# A minibinder for the Alistipes ribonuclease P protein component

A surface rich in arginine and lysine poses a chemical problem: a binder must satisfy its charges without burying its own, while also covering the nonpolar groups between them. The target here, the ribonuclease P protein component from Alistipes, offered such a surface across helices, strands and loops. All structures and binding outcomes below were predicted by computation, with no affinity measurements behind them.

Target sequence: MSQIEPATLPKSERLHSLAAVRRLFTDGDSGFVYPFRYNVFIESSTSPSVEVLFSVPKRNHKRANKRNLLRRRTKEAYRLNKSTLSAAAQAKGVSVDISFVYSTKEVLPYKTIANAVSKILAEIALRA

Starting binder, 93 residues: MSEEKLEELRDKGEEIYDLYYIDGNFEEAKEKAIELVKSLNLTPEEIFELIEDYVKREYGKDFSDLDDEQLEDVIAFGGGVMGMALDYLKENQ

Structure prediction before any mutation:
């Protein structure tokens, strides 16, 4: 049986998301690894976790099927490469919030997206 | 912030968005974002006010009521366009 976890952020988490998004942009750190611009906020937590938001800008990719494709590629890359960061977050007692913004007009292949996501996660793990 | 300052930020924010995401002129977009911060003496809080204004203008909603696709668009505006401005402020404080 094959399961693919949904990309959605539960609504209850988004009630705290307003404050989290504000902190992510105003107090967090940012970076760029082509094709992603990313933001990250790290804080001490008694329940360490890693939470992510994926964004494919509508103005740059007007066709929903292409946005869904890029979203799925990024999400799969994250799922396959998140273990090092998850372990670091647990070891250090921190929660990590990350946003990934796909910042090119090109529909990039999975391998290119995955390499970028892996690099971003490694950079964040070093900072945690 | 004043309505006059906010109106100017709306126009400049849209210009920077287009340079970055539509035109692919990444260096020019960065330069303009930094110039905007310096010329208007923007604070991180004012940059977030612009993001909230974007939500109201584009969707007529409070931030908490956005659906997933709308949230993605707002994150692109805030993280992509305003993120360069926020980076400059953090690096030069």
């Amino acid at each position: 049986m094959s399961q693919i976890e949904p990309a959605t952020l539960p609504k209850s988490e988004r009630l705290h998301s307003l404050a989290a998004v504000r902190r992510l942009f105003t107090d967090g750190d940012s970076g760029f690894v082509y094709p992603f611009r990313y933001n990250v906020f790290i804080e001490s937590s008694t329940s360490p976790s890693v939470e992510v938001l994926f964004s494919v800008p509508k103005r740059n990719h007007k066709r929903a099927n292409k946005r869904n494709l890029l979203r799925r590629r990024t999400k799969e890359a994250y799922r396959l490469n998140k273990s090092t960061l998850s372990a670091a977050a647990q070891a250090k007692g921190v929660s990590v919030d990350i946003s990934f913004v796909y910042s090119t007009k090109e529909v990039l292949p999975y391998k290119t997206i995955a390499n970028a996501v892996s690099k971003i996660l490694a950079e964040i793990a070093l900072r945690a | 912030m004043s309505e006059e300052k906010l109106e100017e930020l709306r126009d400049k924010g849209e210009e920077i968005y287009d340079l970055y995401y539509i035109d692919g002129n990444f260096e020019e977009a960065k330069e303009k974002a930094i110039e905007l911060v310096k010329s208007l003496n923007l604070t991180p809080e004012e940059i977030f006010e612009l993001i909230e204004d974007y939500v109201k203008r584009e969707y007529g909603k409070d931030f908490s009521d956005l659906d997933d696709e709308q949230l993605e668009d707002v994150i692109a505006f805030g993280g992509g366009v305003m993120g360069m401005a926020l980076d400059y402020l953090k690096e030069n404080q």

Each variant was made from, and compared with, the incumbent, the best design so far. Mutations always refer to the binder.

## Helix 4 and its neighbors

The first variant combined I22Y, D67N and A76D. Binder I22 had touched target R59 and K105, A76 had rested on target P57, and D67 had no steady partner. Computed binding went down sharply, and no reliable pose emerged. A carboxylate against proline may have been costly, though the mutations were not separated.

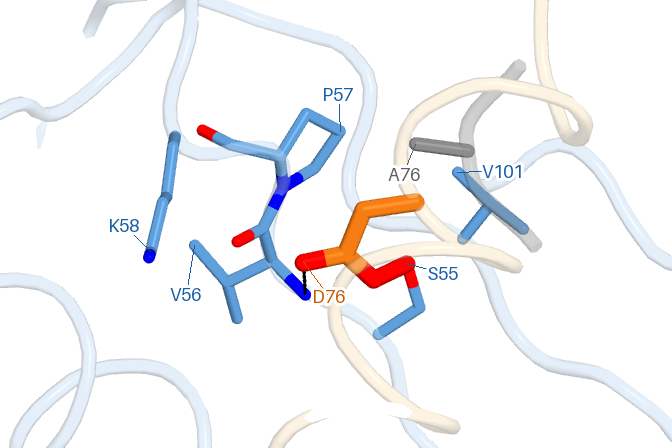
A76D near target V56, P57 and V101, with the old side chain gray, the new one orange and target residues blue. Dashes in these pictures mark polar contacts in a single prediction; the discussion ignores those that don't recur across predictions.

Next came Y54F, E72K and G79D. Binder Y54 had hydrogen-bonded to target R59, and the G79 backbone to target R37, while E72 had lain against target F54 and S55 and paired with R71. Predicted affinity was lower, and the placement was uncertain. Lysine may have repelled target R71, and phenylalanine lacked the hydrogen-bonding hydroxyl.

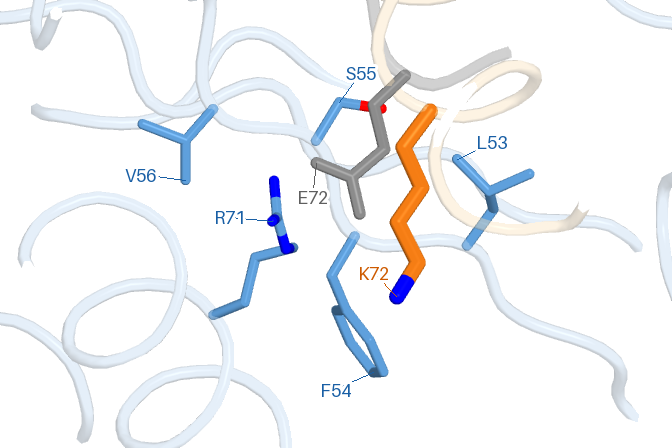
E72K beside target F54, S55 and R71.

L66Y, D68L and L86D altered two residues without steady contacts and a leucine that had covered target F25. The calculation strongly disfavored the variant and gave no dependable pose. Putting a charge against that aromatic ring was one plausible cause.

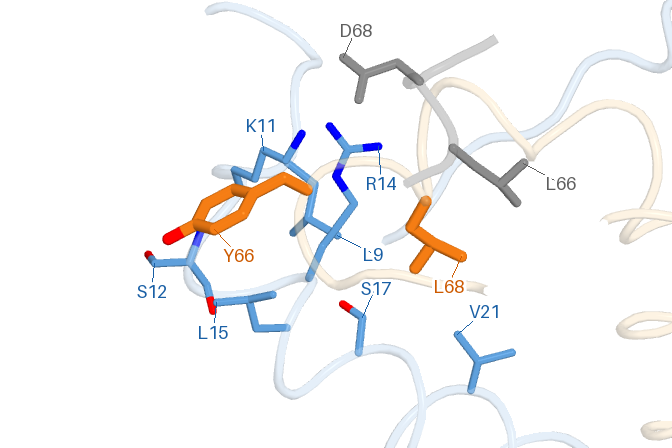
D68L and L66Y, laid onto the incumbent's pose, near target K11, R14 and L15.

## Helix 1 and the adjoining loop

E14D shortened the acid paired with target R59, and Y21R replaced a ring lying against target P57, N60, V101 and S103. The modelled interaction got much weaker, with no trustworthy pose. Arginine probably suited this partly nonpolar pocket poorly, especially near target R59.

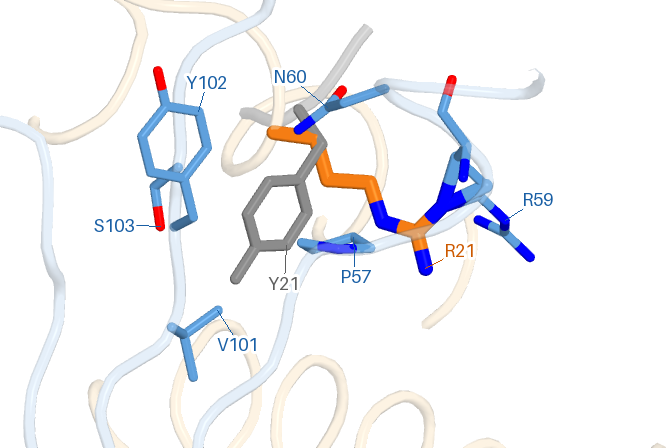
Y21R among target P57, R59, N60 and V101.

Y21F changed the same ring, together with G24E, at a loop position without steady contacts, and G79A, whose backbone had bonded to target R37. This variant outperformed the start in silico and became the incumbent. F21 kept most of the ring's contacts, E24 hydrogen-bonded to target T104 and the K105 backbone, and A79 reached target F25. Both polar and nonpolar additions may have contributed.

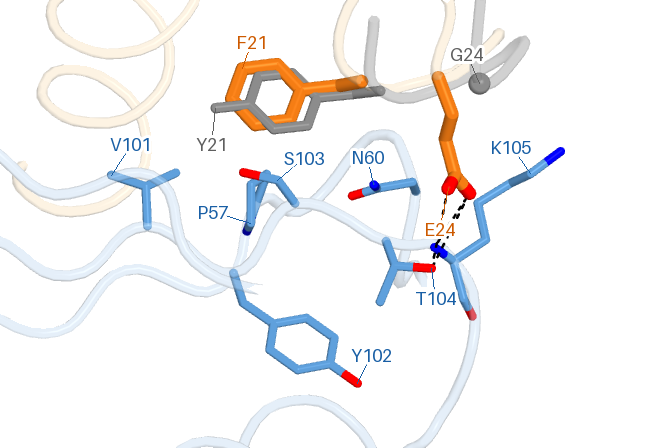
Y21F and G24E with target P57, V101, T104 and K105.

Y17W enlarged a ring lying on target R59, E24Y replaced the acid at target T104 and K105, and A79G removed the methyl touching target F25. Computed binding went down. W17 added target P57, and Y24 met target Y34, S103 and T104, but the K105 bond and position 79's contact with F25 disappeared. The extra aromatic surface apparently did not compensate.

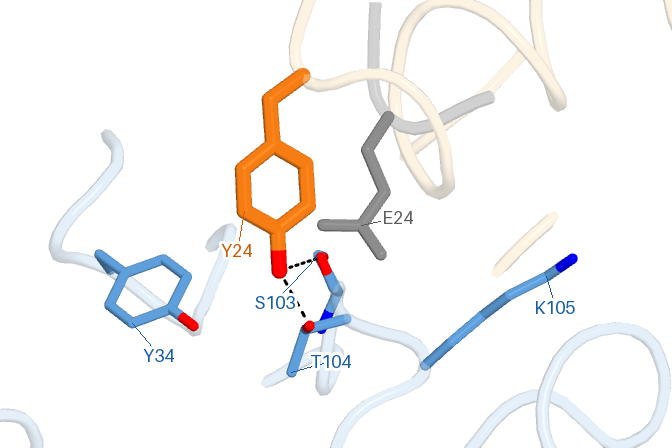
E24Y near target Y34, S103, T104 and K105.

## Helices 3 and 4 along the target's central face

E45Q neutralized the partner of target R22, while A76I enlarged the residue on target P57. Predicted affinity was far lower, and the pose was unresolved. Lost charge pairing or crowding could have been responsible.

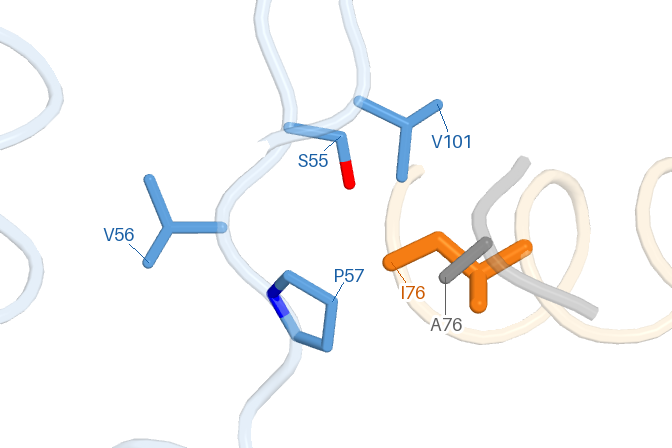
A76I beside target S55, V56 and P57.

F26H, E72L and A76V changed a ring grazing target F32 and S103, the acid at target S55 and R71, and the alanine on target P57. The variant underperformed badly in silico, without a convincing pose. Leucine could not form the salt bridge, and valine may have crowded the proline.

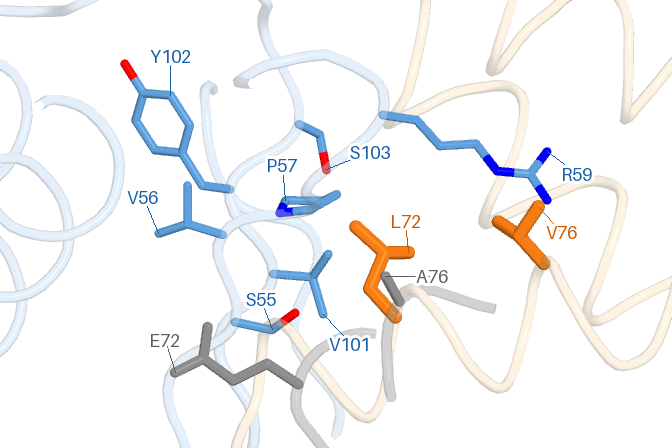
E72L and A76V, overlaid on the incumbent's pose, near target S55, V56 and P57.

F48D, E72S and K90V replaced a ring on target L18 and R22, that same acid, and a lysine bonded to the backbones of target F25 and G28. Computed binding was about unchanged, so the incumbent stayed. In a shifted pose, D48 paired with target R22, S72 hydrogen-bonded to target S55 and V56, and V90 had no steady contact. The bridge from position 72 to target R71 was thus dispensable here, perhaps because the new one offset it.

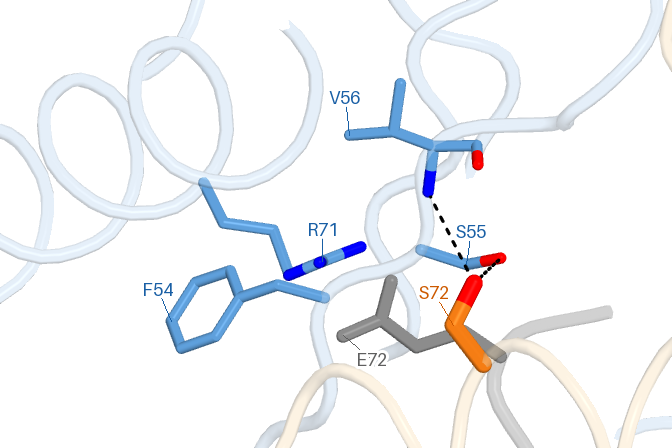
E72S with target S55, V56 and R71.

G80A alone changed a glycine that had only brushed target R37. The modelled interaction got stronger, and the mutation was carried forward. A80 had no steady contact itself. Elsewhere, binder Y20 gained a hydrogen bond to target S103, while D87 lost its bonds to target S30 and R37. Alanine may have stabilized helix 4, since the contacts offered no clear explanation.

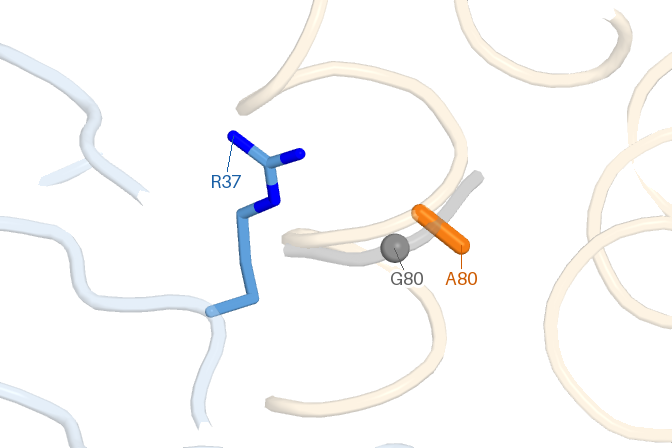
G80A near target R37.

## Contacts around the target's 57–60 loop

F21M, E24K and I75E altered the ring on target P57 and V101, the acid at target T104 and K105, and an isoleucine against target V21, F25 and L53. Predicted affinity was much lower, and no pose could be trusted. Burying glutamate in a hydrophobic patch and placing lysine near target K105 were both likely liabilities.

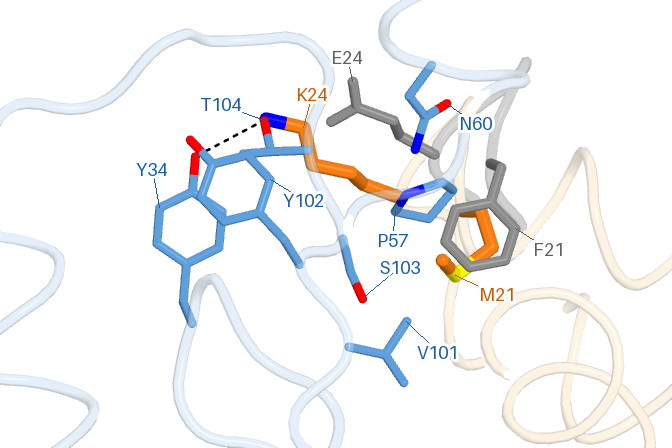
F21M and E24K near target P57, V101 and T104.

F21H changed that ring again, alongside E52L and E69D, whose original acids had paired with target R22 and with target R67 and R71, respectively. The calculation heavily disfavored this combination. D69 kept its bridges, but L52 lost the pairing with target R22, and H21 no longer touched target V101 or S103. Histidine probably filled the pocket less well.

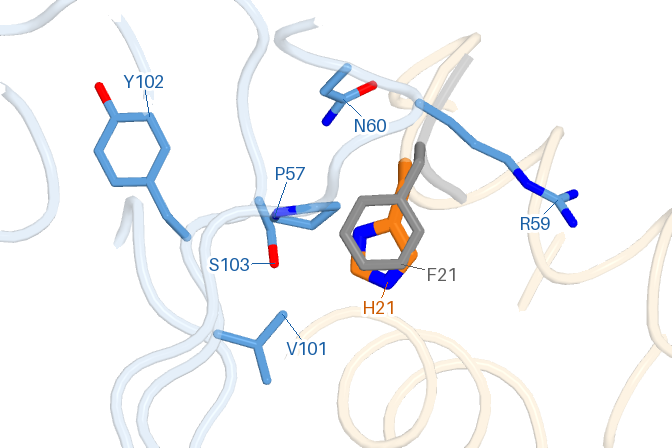
F21H among target P57, N60, V101 and S103.

E14W and E72D replaced the acids paired with target R59 and R71. Computed binding went down steeply. W14 lay against target R59 without balancing its charge, while D72 kept its bridge but lost target F54 and the V56 backbone bond. Since serine had also lost F54 in a tolerated variant, suspicion fell on the other losses.

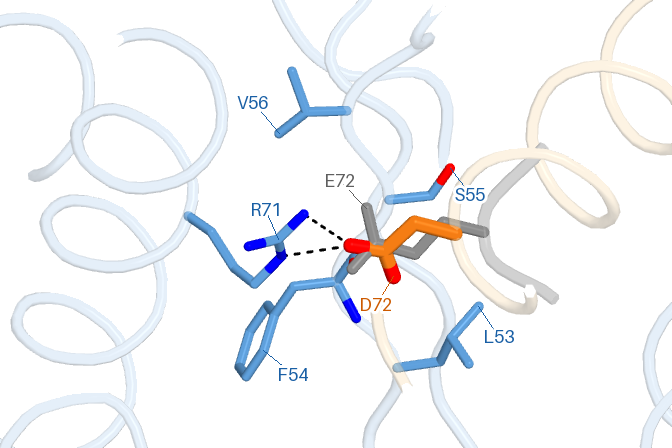
E72D beside target F54, S55, V56 and R71.

## The patch around target F25 and R37

F26L and L86Y changed a ring on target F32 and S103 and a leucine on target F25, G28 and D29. The modelled interaction got markedly weaker. L26 made no steady contact, and Y86 lay on target D29 and S30, away from F25. Either loss of hydrophobic contact could have mattered.

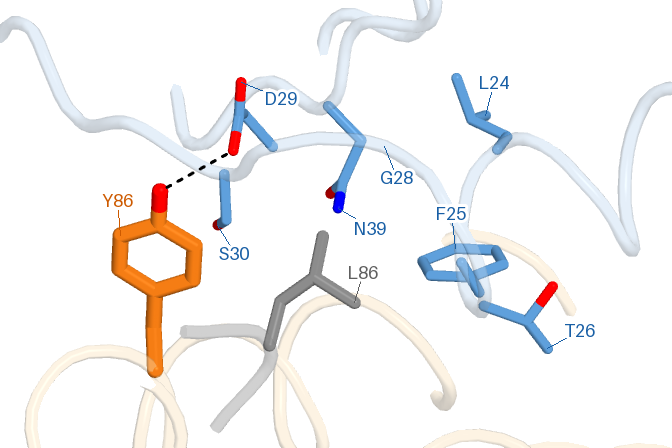
L86Y near target F25, D29 and S30.

Y20F removed the hydroxyl bonded to target S103, and M82Q made a residue touching target F25 polar. The variant underperformed in silico. F20 contacted target F32, R37 and S103, while Q82 stayed on target F25 and bonded to its backbone. The missing hydroxyl or the cost of desolvating an amide may have outweighed these gains.

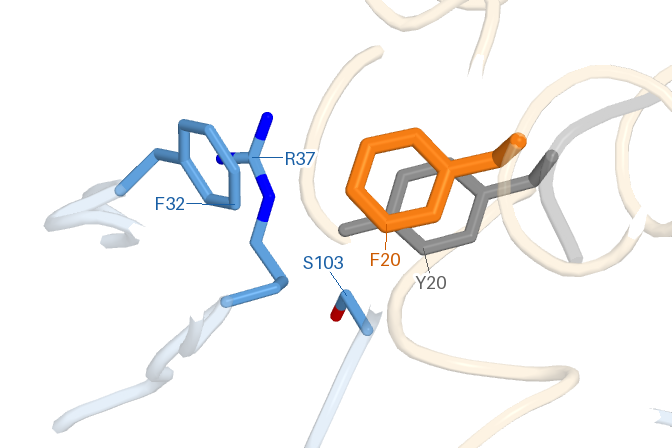
Y20F with target F32, R37 and S103.

I51R alone replaced an isoleucine resting on target F25. Predicted affinity was far lower. The arginine left that ring and sat close to target R22, apparently trading hydrophobic contact for repulsion.

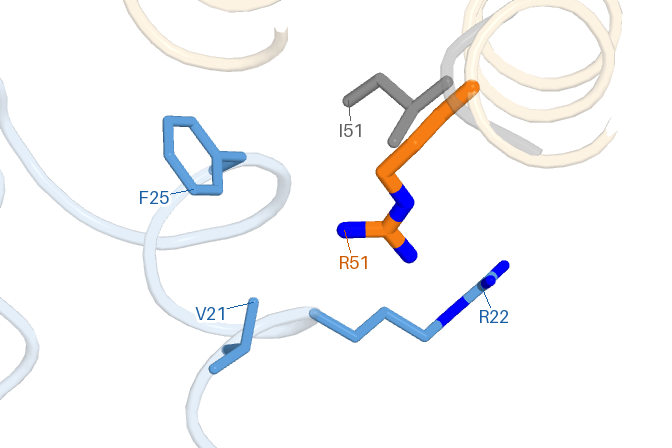
I51R near target V21, R22 and F25.

I47V trimmed a residue without steady contacts, and M84Y replaced a methionine lying on target R37. The calculation favored this variant, which became the incumbent. V47 still had no steady partner, and Y84 remained on target R37, possibly adding a cation–π interaction. Binder D68 also gained a bridge to target K11. Neither mutation was tested alone.

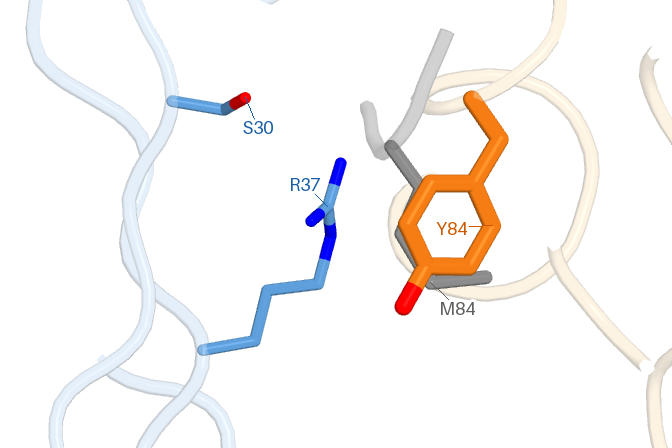
M84Y beside target S30 and R37.

## The resulting complex

The best design carried Y21F, G24E, I47V, G79A, G80A and M84Y. Its interface was confidently modelled, and its predicted affinity was far higher than that of the start.

Final binder: MSEEKLEELRDKGEEIYDLYFIDENFEEAKEKAIELVKSLNLTPEEVFELIEDYVKREYGKDFSDLDDEQLEDVIAFGAAVMGYALDYLKENQ

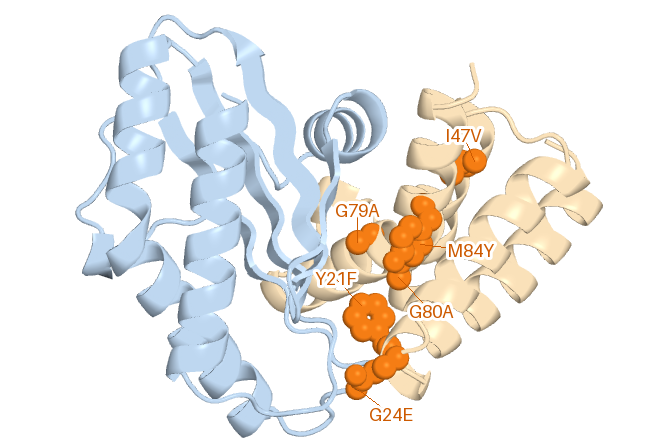
The final complex, with the target pale blue, the binder pale orange and side chains differing from the start as orange spheres.

## What this target wanted

The predictions favored a hydrophobic center, with binder I51, I75, A79, M82 and L86 around target F25, F21 against target P57 and V101, and small A76 beside that proline. Alanine was preferred to glycine at binder position 80. Aromatic residues at binder positions 20, 26 and 84 suited the strip around target F32, R37 and S103.

At the edges, the favored design placed acids against basic target residues: E14 and D18 at R59, E45 at R22, D68 at K11, and E69 and E72 at R71. Binder E24 and Y20 supplied hydrogen bonds to the target's 103–105 loop.

The calculation disfavored variants with charges in the hydrophobic center, new basic residues near target arginines or lysines, or larger side chains at binder position 76. Most of these preferences were inferred from combined mutations, as only G80A and I51R were isolated.